User: What chemical problem does the PAS domain-containing protein from Pyruvatibacter mobilis pose for this 77-residue minibinder?

Target: MAMATGVREEEMAMGMWDADPDRQQAVIPPREDAIGRVSPGWVTGAVELPLTDIPAISAEINRAHAYWCKLAGAGDLPFWGDFNPLRLRSVLQQVMLYRCQPGGRRFLIKVMGEHVADIMQFQGNGRMLDEVMGEPNLTDVTRWLKEVQASRRPRFISKSLAWQSRSYVDYWVLMLPFHNGEDGICHILSTFHFEYRPV

Starting binder: MPRPQRITKRAREIDGKPMITITVPPAGVEITLPADTPTDDLIDGVIRLLIRAFNKNPALVDELDEEDEARVPEIPR

Structure prediction before any mutation:
């Protein structure tokens, strides 16, 4: 393949078109075309974890999970109208709240906690996920959100982000679905735990 | 004000439209929304308000009174 062409969004990958990380193959090692340069698309794969791992990893994620379970009660899904943000006050800087769009294909970022924005290096409040998140992360996150919509169950996932050539950020995310009385899932509340790993 | 640290809610009218203002006074932040804002959107707005408040005054995470707001988007009559 000639290269580096994301066909539909070519004009959107302006000045960095020749370094499109979406084109990175499933090859694990970083690109070797420059000594000391870390490939932008170098990531470790995502791992889904059992929900029972949560207490050992993050008290904040555990608090969010417990509150979700309390709101759900004996039912499948909690009602978003019952959500009290003060019950998760210590978690709010580490959340990303999505509103699922009609058709289930797109996700509006209603809330992005400041710690998440700092790590991700964008602020997505009021924007569609696909307008602000780059690849390959956009494809992975979109798939996870669609899987949560379909399963109607929480998902707990860990992944590493390589950013800058100096460090990794490991993260864990719990995605919590809610309904509003309409068909399907209306909101997905993602709660994060991050750990820096200098290289 | 030492006690309690609370979110306050008040009805108001702006240009003939009924509105509600929700304030976190110790952080000096507020939002104003139409009085008929759907509950879902009100909750989303309160989350953003709290994030701003806690960013400006981190001590509020521990000091805001949880017991007085069994329903954060409660609107008084």
């Amino acid at each position: 393949m000639a290269m580096a062409t994301g066909v539909r969004e070519e004009e959107m990958a302006m000045g960095m078109w020749d370094a499109d990380p979406d084109r990175q193959q499933a090859v694990i090692p970083p690109r070797e075309d420059a000594i000391g340069r870390v490939s932008p698309g170098w990531v470790t794969g995502a791992v889904e974890l059992p929900l029972t791992d949560i207490p050992a990893i993050s008290a904040e994620i555990n608090r969010a999970h417990a509150y979700w379970c309390k709101l759900a009660g004996a039912g499948d899904l909690p009602f978003w109208g019952d959500f009290n943000p003060l019950r998760l006050r210590s978690v709010l800087q580490q959340v990303m709240l999505y509103r699922c769009q009609p058709g289930g294909r797109r996700f509006l970022i209603k809330v992005m906690g400041e710690h998440v924005a700092d790590i991700m290096q964008f602020q997505g409040n009021g924007r569609m996920l696909d307008e602000v998140m780059g690849e390959p992360n956009l494809t992975d996150v979109t798939r996870w959100l669609k899987e949560v919509q379909a399963s109607r169950r929480p998902r707990f996932i860990s992944k590493s982000l390589a950013w800058q050539s100096r460090s990794y950020v490991d993260y864990w995310v719990l995605m919590l679905p809610f309904h509003n009385g309409e068909d399907g899932i209306c909101h997905i509340l993602s709660t994060f735990h991050f750990e820096y790993r200098p290289v | 004000m030492p006690r309690p640290q609370r979110i306050t809610k008040r009805a108001r009218e702006i240009d003939g439209k009924p509105m509600i203002t929700i304030t976190v006074p110790p952080a000096g932040v507020e939002i104003t929304l139409p009085a008929d804002t759907p509950t879902d959107d009100l909750i989303d707005g309160v989350i953003r308000l709290l994030i701003r408040a806690f960013n400006k005054n981190p001590a509020l995470v521990d000091e805001l009174d949880e017991e007085d707001e069994a329903r954060v988007p409660e609107i008084p009559r």

Reply: The binder must cover a greasy patch, including target W80, P85, L86 and L92, while accommodating charged neighbors such as R89 and K110. All structures and binding changes here are computational predictions, not observations. Each trial mutates the parent, the best binder so far.

User: Loop residue I7 rests against target L86. Does I7->Y reduce affinity?

Reply: No, predicted affinity seems steady. Tyrosine also meets L86, apparently offering no advantage, and the parent stays.

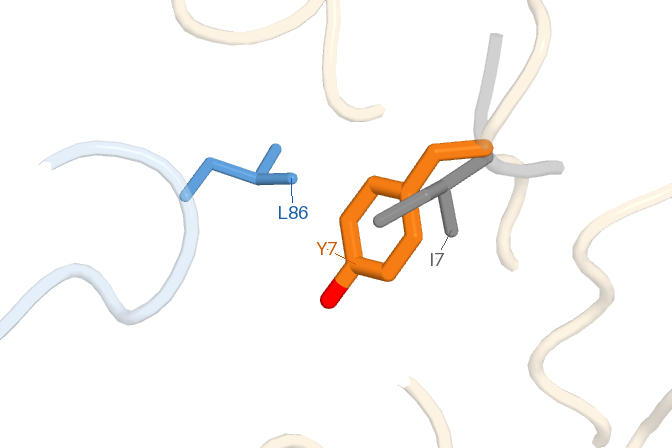
Binder I7->Y beside target L86, with the old side chain gray, the new one orange and the target blue. The close-ups each come from a single predicted structure, whose polar contacts are dashed; the text follows the consensus of the predictions, so the two can differ.

User: L60 in helix 2 grazes target R89, while V72 in helix 3 has no lasting contact. Does L60->E + V72->D improve recognition?

Reply: No, predicted recognition worsens sharply. Neither acid engages the target, and the binder shifts. Replacing hydrophobic residues with charges may disturb its own packing.

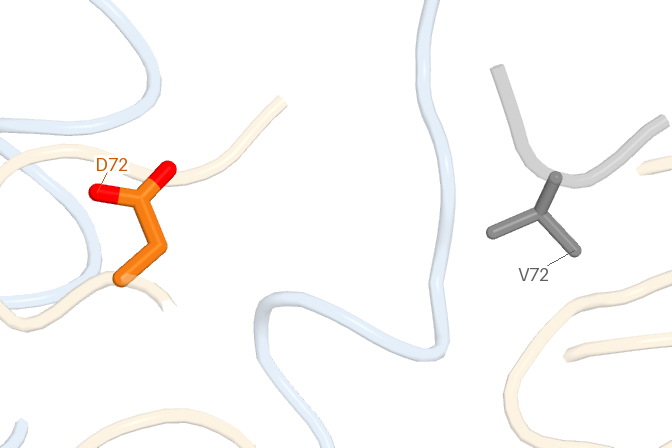
Binder V72->D, with no target residue close enough to draw.

User: L50 in helix 1 contacts target P85, L86 and L92; L60 grazes R89, and E69 has no stable partner. Does L50->I + L60->R + E69->D bind less well than the parent?

Reply: Yes, much less well in the model. I50 adds target R89, R60 finds no partner and D69 brushes R87. Binder D40 and D44 lose their hydrogen bonds, suggesting a poorly seated helix, though no single mutation can be blamed.

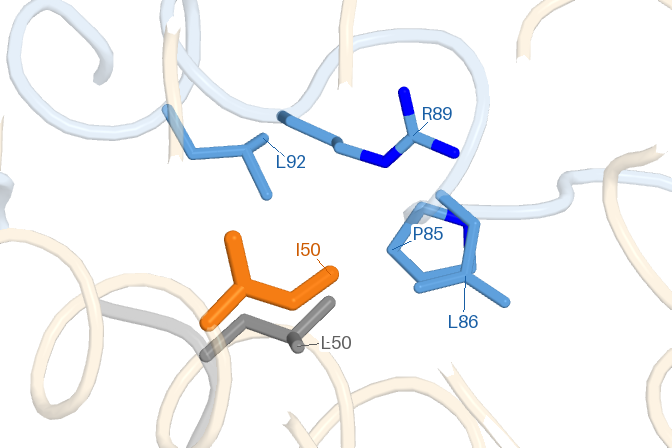
Binder L50->I among target P85, L86, R89 and L92.

User: I51 in helix 1 and loop residue L64 touch target L92 and L86, with backbone hydrogen bonds to Q93 and R89, respectively. Does I51->V + L64->M hurt binding?

Reply: No, it is predicted to help, and this becomes the parent. Both positions keep their contacts, while a shift brings binder F54 onto target L92. Smaller valine or flexible methionine may let the surfaces settle together.

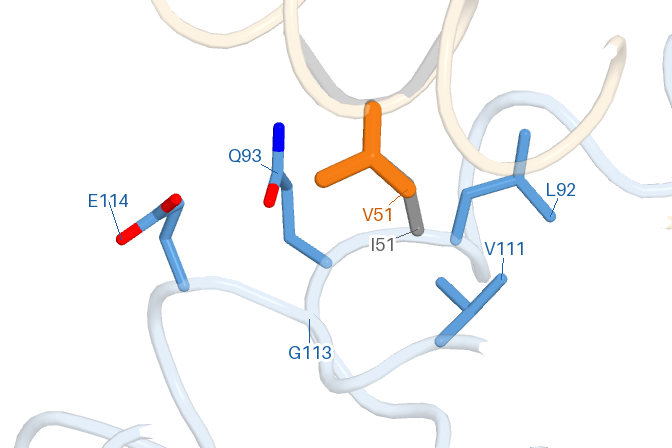
Binder I51->V near target L92, Q93 and V111.

User: L50 still contacts target P85, L86 and L92. Does L50->V reduce affinity?

Reply: Yes, computed affinity falls steeply. V50 loses target P85, and binder V61 leaves R89. With the earlier isoleucine variant, this suggests that beta-branched side chains fit poorly here.

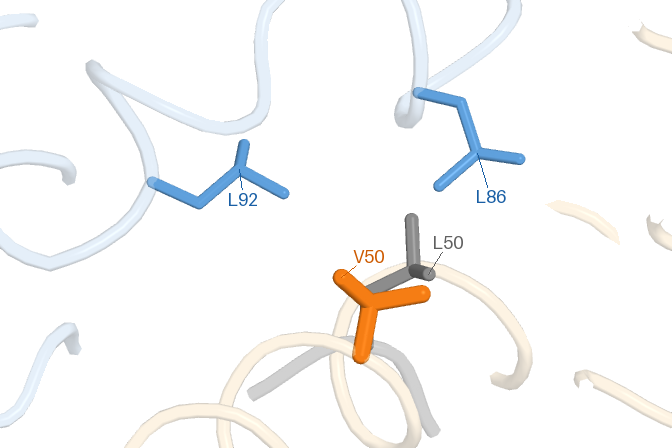
Binder L50->V beside target L86 and L92.

User: D41 in helix 1 forms a salt bridge with target R99, and D68 in helix 3 brushes L86. Does D41->H + D68->E improve recognition?

Reply: No, modelled recognition is far worse. E68 still brushes L86, but H41 only skims R99, and binder D44 loses its own bridge to that arginine. Lost charge pairing is a plausible cause.

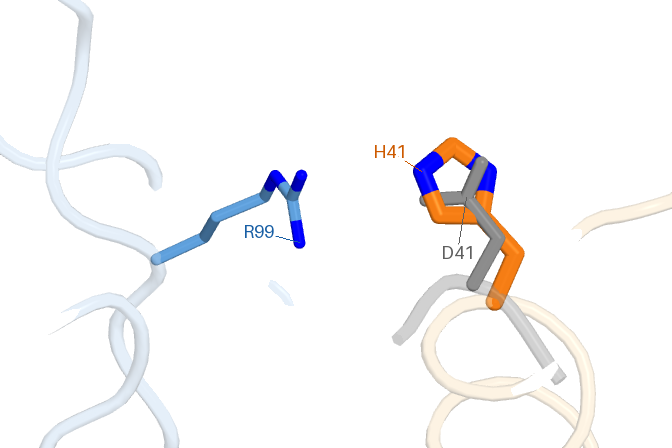
Binder D41->H near target R99.

User: In helix 1, I43 touches target W80 and G81, and I47 touches W80, F83, P85 and V111. Does I43->L + I47->E bind less well?

Reply: Yes, predicted binding is much weaker, in a different pose. L43 occupies the patch I47 held, while E47 moves toward target G113 and E114. Burying a carboxylate in that patch is probably too costly.

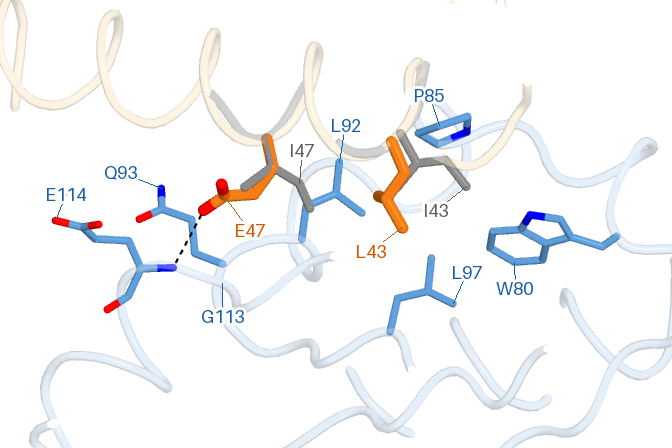
Binder I43->L + I47->E with target W80, P85, L92 and E114.

User: I22 in strand 2 has no lasting target contact, I47 fills that patch, and neighboring R48 touches target N125. Does I22->V + I47->M + R48->A hurt binding?

Reply: Yes, it hurts predicted binding. V22 stays uninvolved, M47 trades target W80 for L92, and A48 meets W17. Losing the tryptophan packing at 47 may matter, though the mutations are not separated.

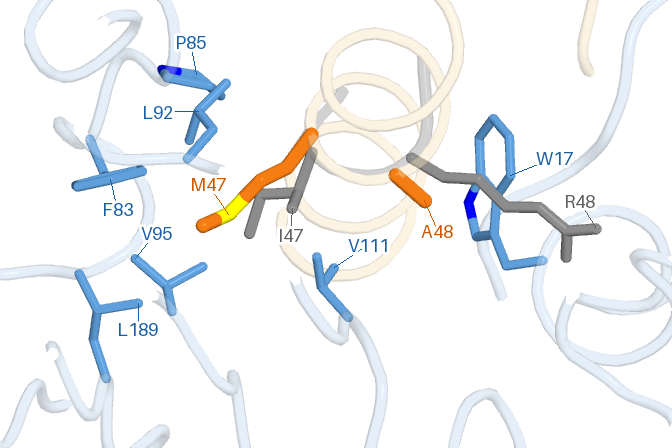
Binder I47->M + R48->A with target W17, F83, P85 and L92.

User: V51 contacts target L92 and Q93, and D68 brushes L86. In this parent, E69 in helix 3 touches N84 and L86 and pairs with R87 and R89. Does V51->P + D68->H + E69->R reduce affinity?

Reply: Yes, predicted affinity drops heavily, and no reliable pose emerges. Proline could distort helix 1, and R69 could repel the target's arginines.

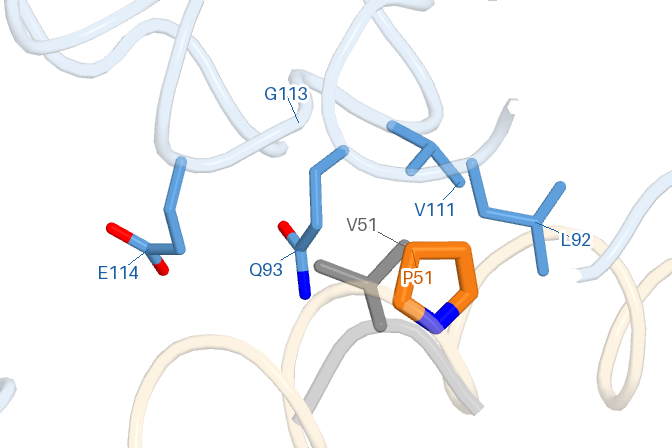
Binder V51->P, overlaid on the parent's pose near target L92 and Q93.

User: T39 in helix 1 only skims target G81. Does T39->R improve recognition?

Reply: Yes, predicted recognition improves, making this the parent. R39 lies against G81 and hydrogen-bonds to its backbone, while binder I43 gains target F83. Arginine's length probably reaches a carbonyl that threonine cannot.

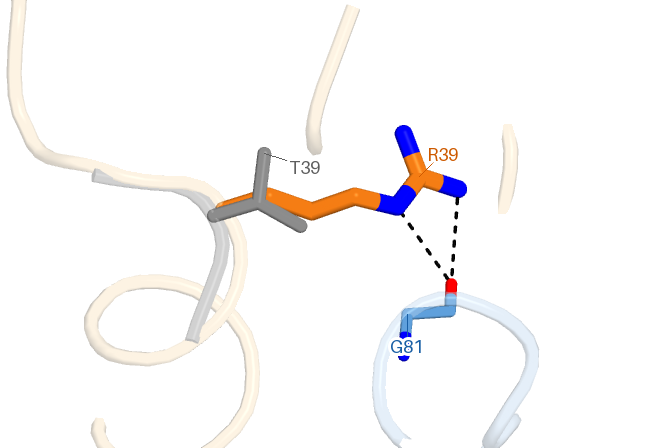
Binder T39->R beside target G81.

User: In helix 1, R48 touches target N125 and N55 touches E114; E63 in helix 2 has no stable partner. Does R48->F + N55->A + E63->Q bind less well?

Reply: Yes, far less well by prediction. F48 meets target V111 and N125, A55 retains E114 and Q63 stays free. The binder shifts, and its helix 3 loses contacts with target N84 and L86, which may explain the decline.

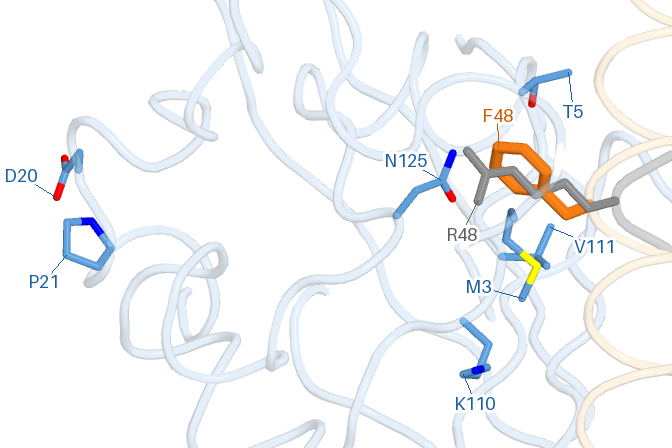
Binder R48->F near target K110, V111 and N125.

User: E30 in strand 3 makes no lasting target contact. Does E30->S hurt binding?

Reply: No, computed binding is essentially unchanged, so the parent stays. Serine finds no partner either, which probably explains why.

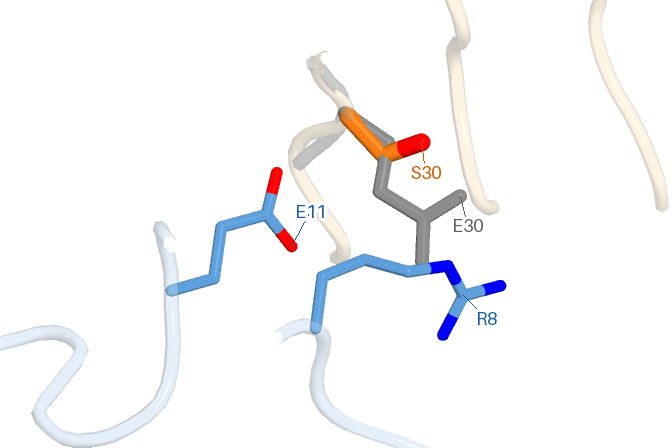
Binder E30->S near target R8 and E11.

User: R48 still touches target N125. Does R48->F alone reduce affinity?

Reply: No, predicted affinity seems steady, and the parent remains. F48 now lies against target W17. The ring is tolerated, so the earlier decline probably involved N55->A, E63->Q or the combination.

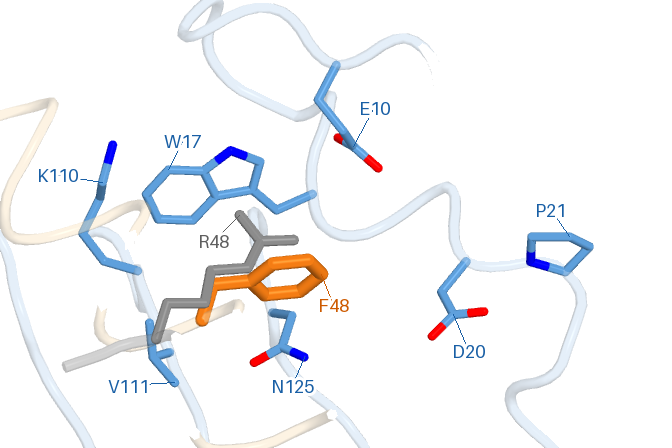
Binder R48->F near target W17, V111 and N125.

User: E30 is unpartnered, R48 touches target N125, and P73 in helix 3 grazes N84. Does E30->S + R48->F + P73->A improve recognition?

Reply: Yes, modelled recognition improves, giving a new parent. S30 pairs backbone to backbone with target E10 and M12, F48 nestles against M12, M16 and N125, and A73 still grazes N84. Binder R12 and K56 gain salt bridges to target E11 and E10. Securing this loop probably helps, but E30->S and R48->F were each neutral alone, and P73->A is untested alone, so credit stays with the set.

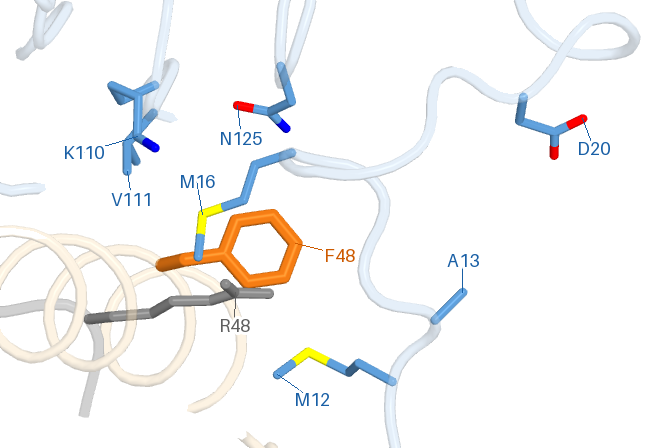
Binder R48->F among target M12, M16 and N125.

User: R10 in strand 1 brushes target E9. V61 in helix 2 touches R89 and S90, its backbone hydrogen-bonding to R89. Does R10->H + V61->I bind less well?

Reply: No, about as well in the model, so the parent stays. H10 loses a marginal contact and I61 preserves valine's, apparently changing little.

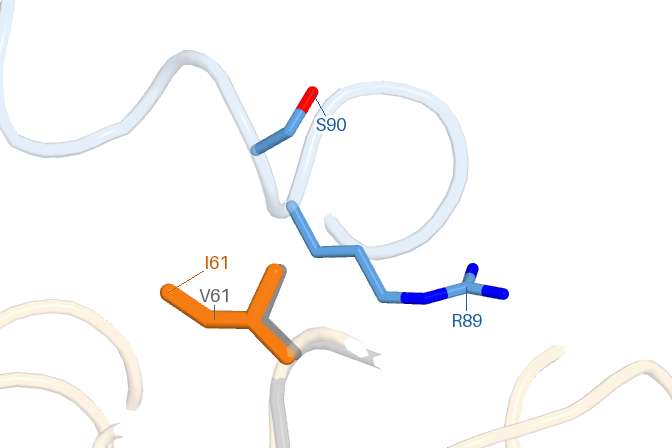
Binder V61->I beside target R89 and S90.

User: R12 in strand 1 pairs with target E11. D44 in helix 1 hydrogen-bonds to W80 and H187, touches L97 and pairs with K110. E69 contacts N84, L86 and R87 and pairs with R89. Does R12->F + D44->R + E69->D hurt binding?

Reply: Yes, predicted binding suffers greatly, with no trustworthy pose. F12 cannot form a salt bridge, R44 would face target K110 with like charge, and D69 may fall short; any could contribute.

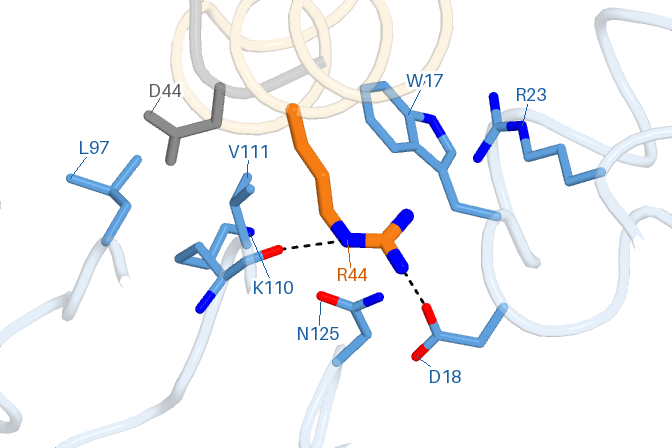
Binder D44->R near target L97, K110 and V111.

User: Which design is best overall, and what does this target want?

Reply: The best carries E30->S + T39->R + R48->F + I51->V + L64->M + P73->A. It is predicted to bind far better than the start, with a confidently modelled interface.

Final binder: MPRPQRITKRAREIDGKPMITITVPPAGVSITLPADTPRDDLIDGVIFLLVRAFNKNPALVDEMDEEDEARVAEIPR

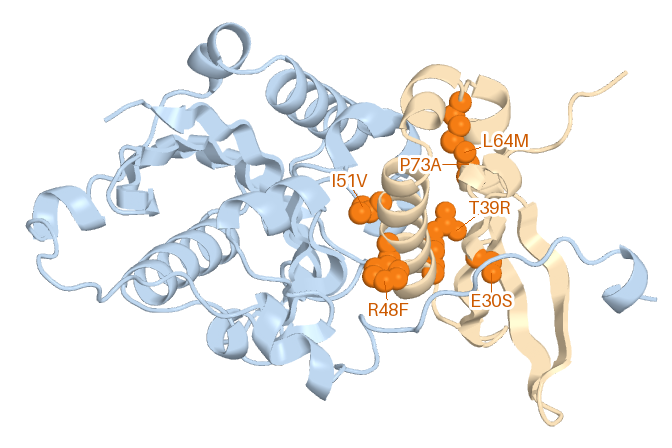
The final complex, with the target pale blue, the binder pale orange and mutated side chains as orange spheres.

The predictions favor a hydrophobic face on helix 1: binder I43 and I47 against target W80 and F83, L50 against L86 and L92, and V51 and F54 against L92. Around it, they favor acids at binder 41, 44 and 69, facing target R99, K110 and R89, and arginine at 39 reaching the G81 backbone. Binder M64 covers target L86, while S30 and F48, introduced with A73, engage the loop around target M12.

The clearest thing to avoid is valine at binder 50. Variants with charges at 47 or 60, proline at 51, or replacements for those acids also fare badly in the predictions, though always alongside other mutations.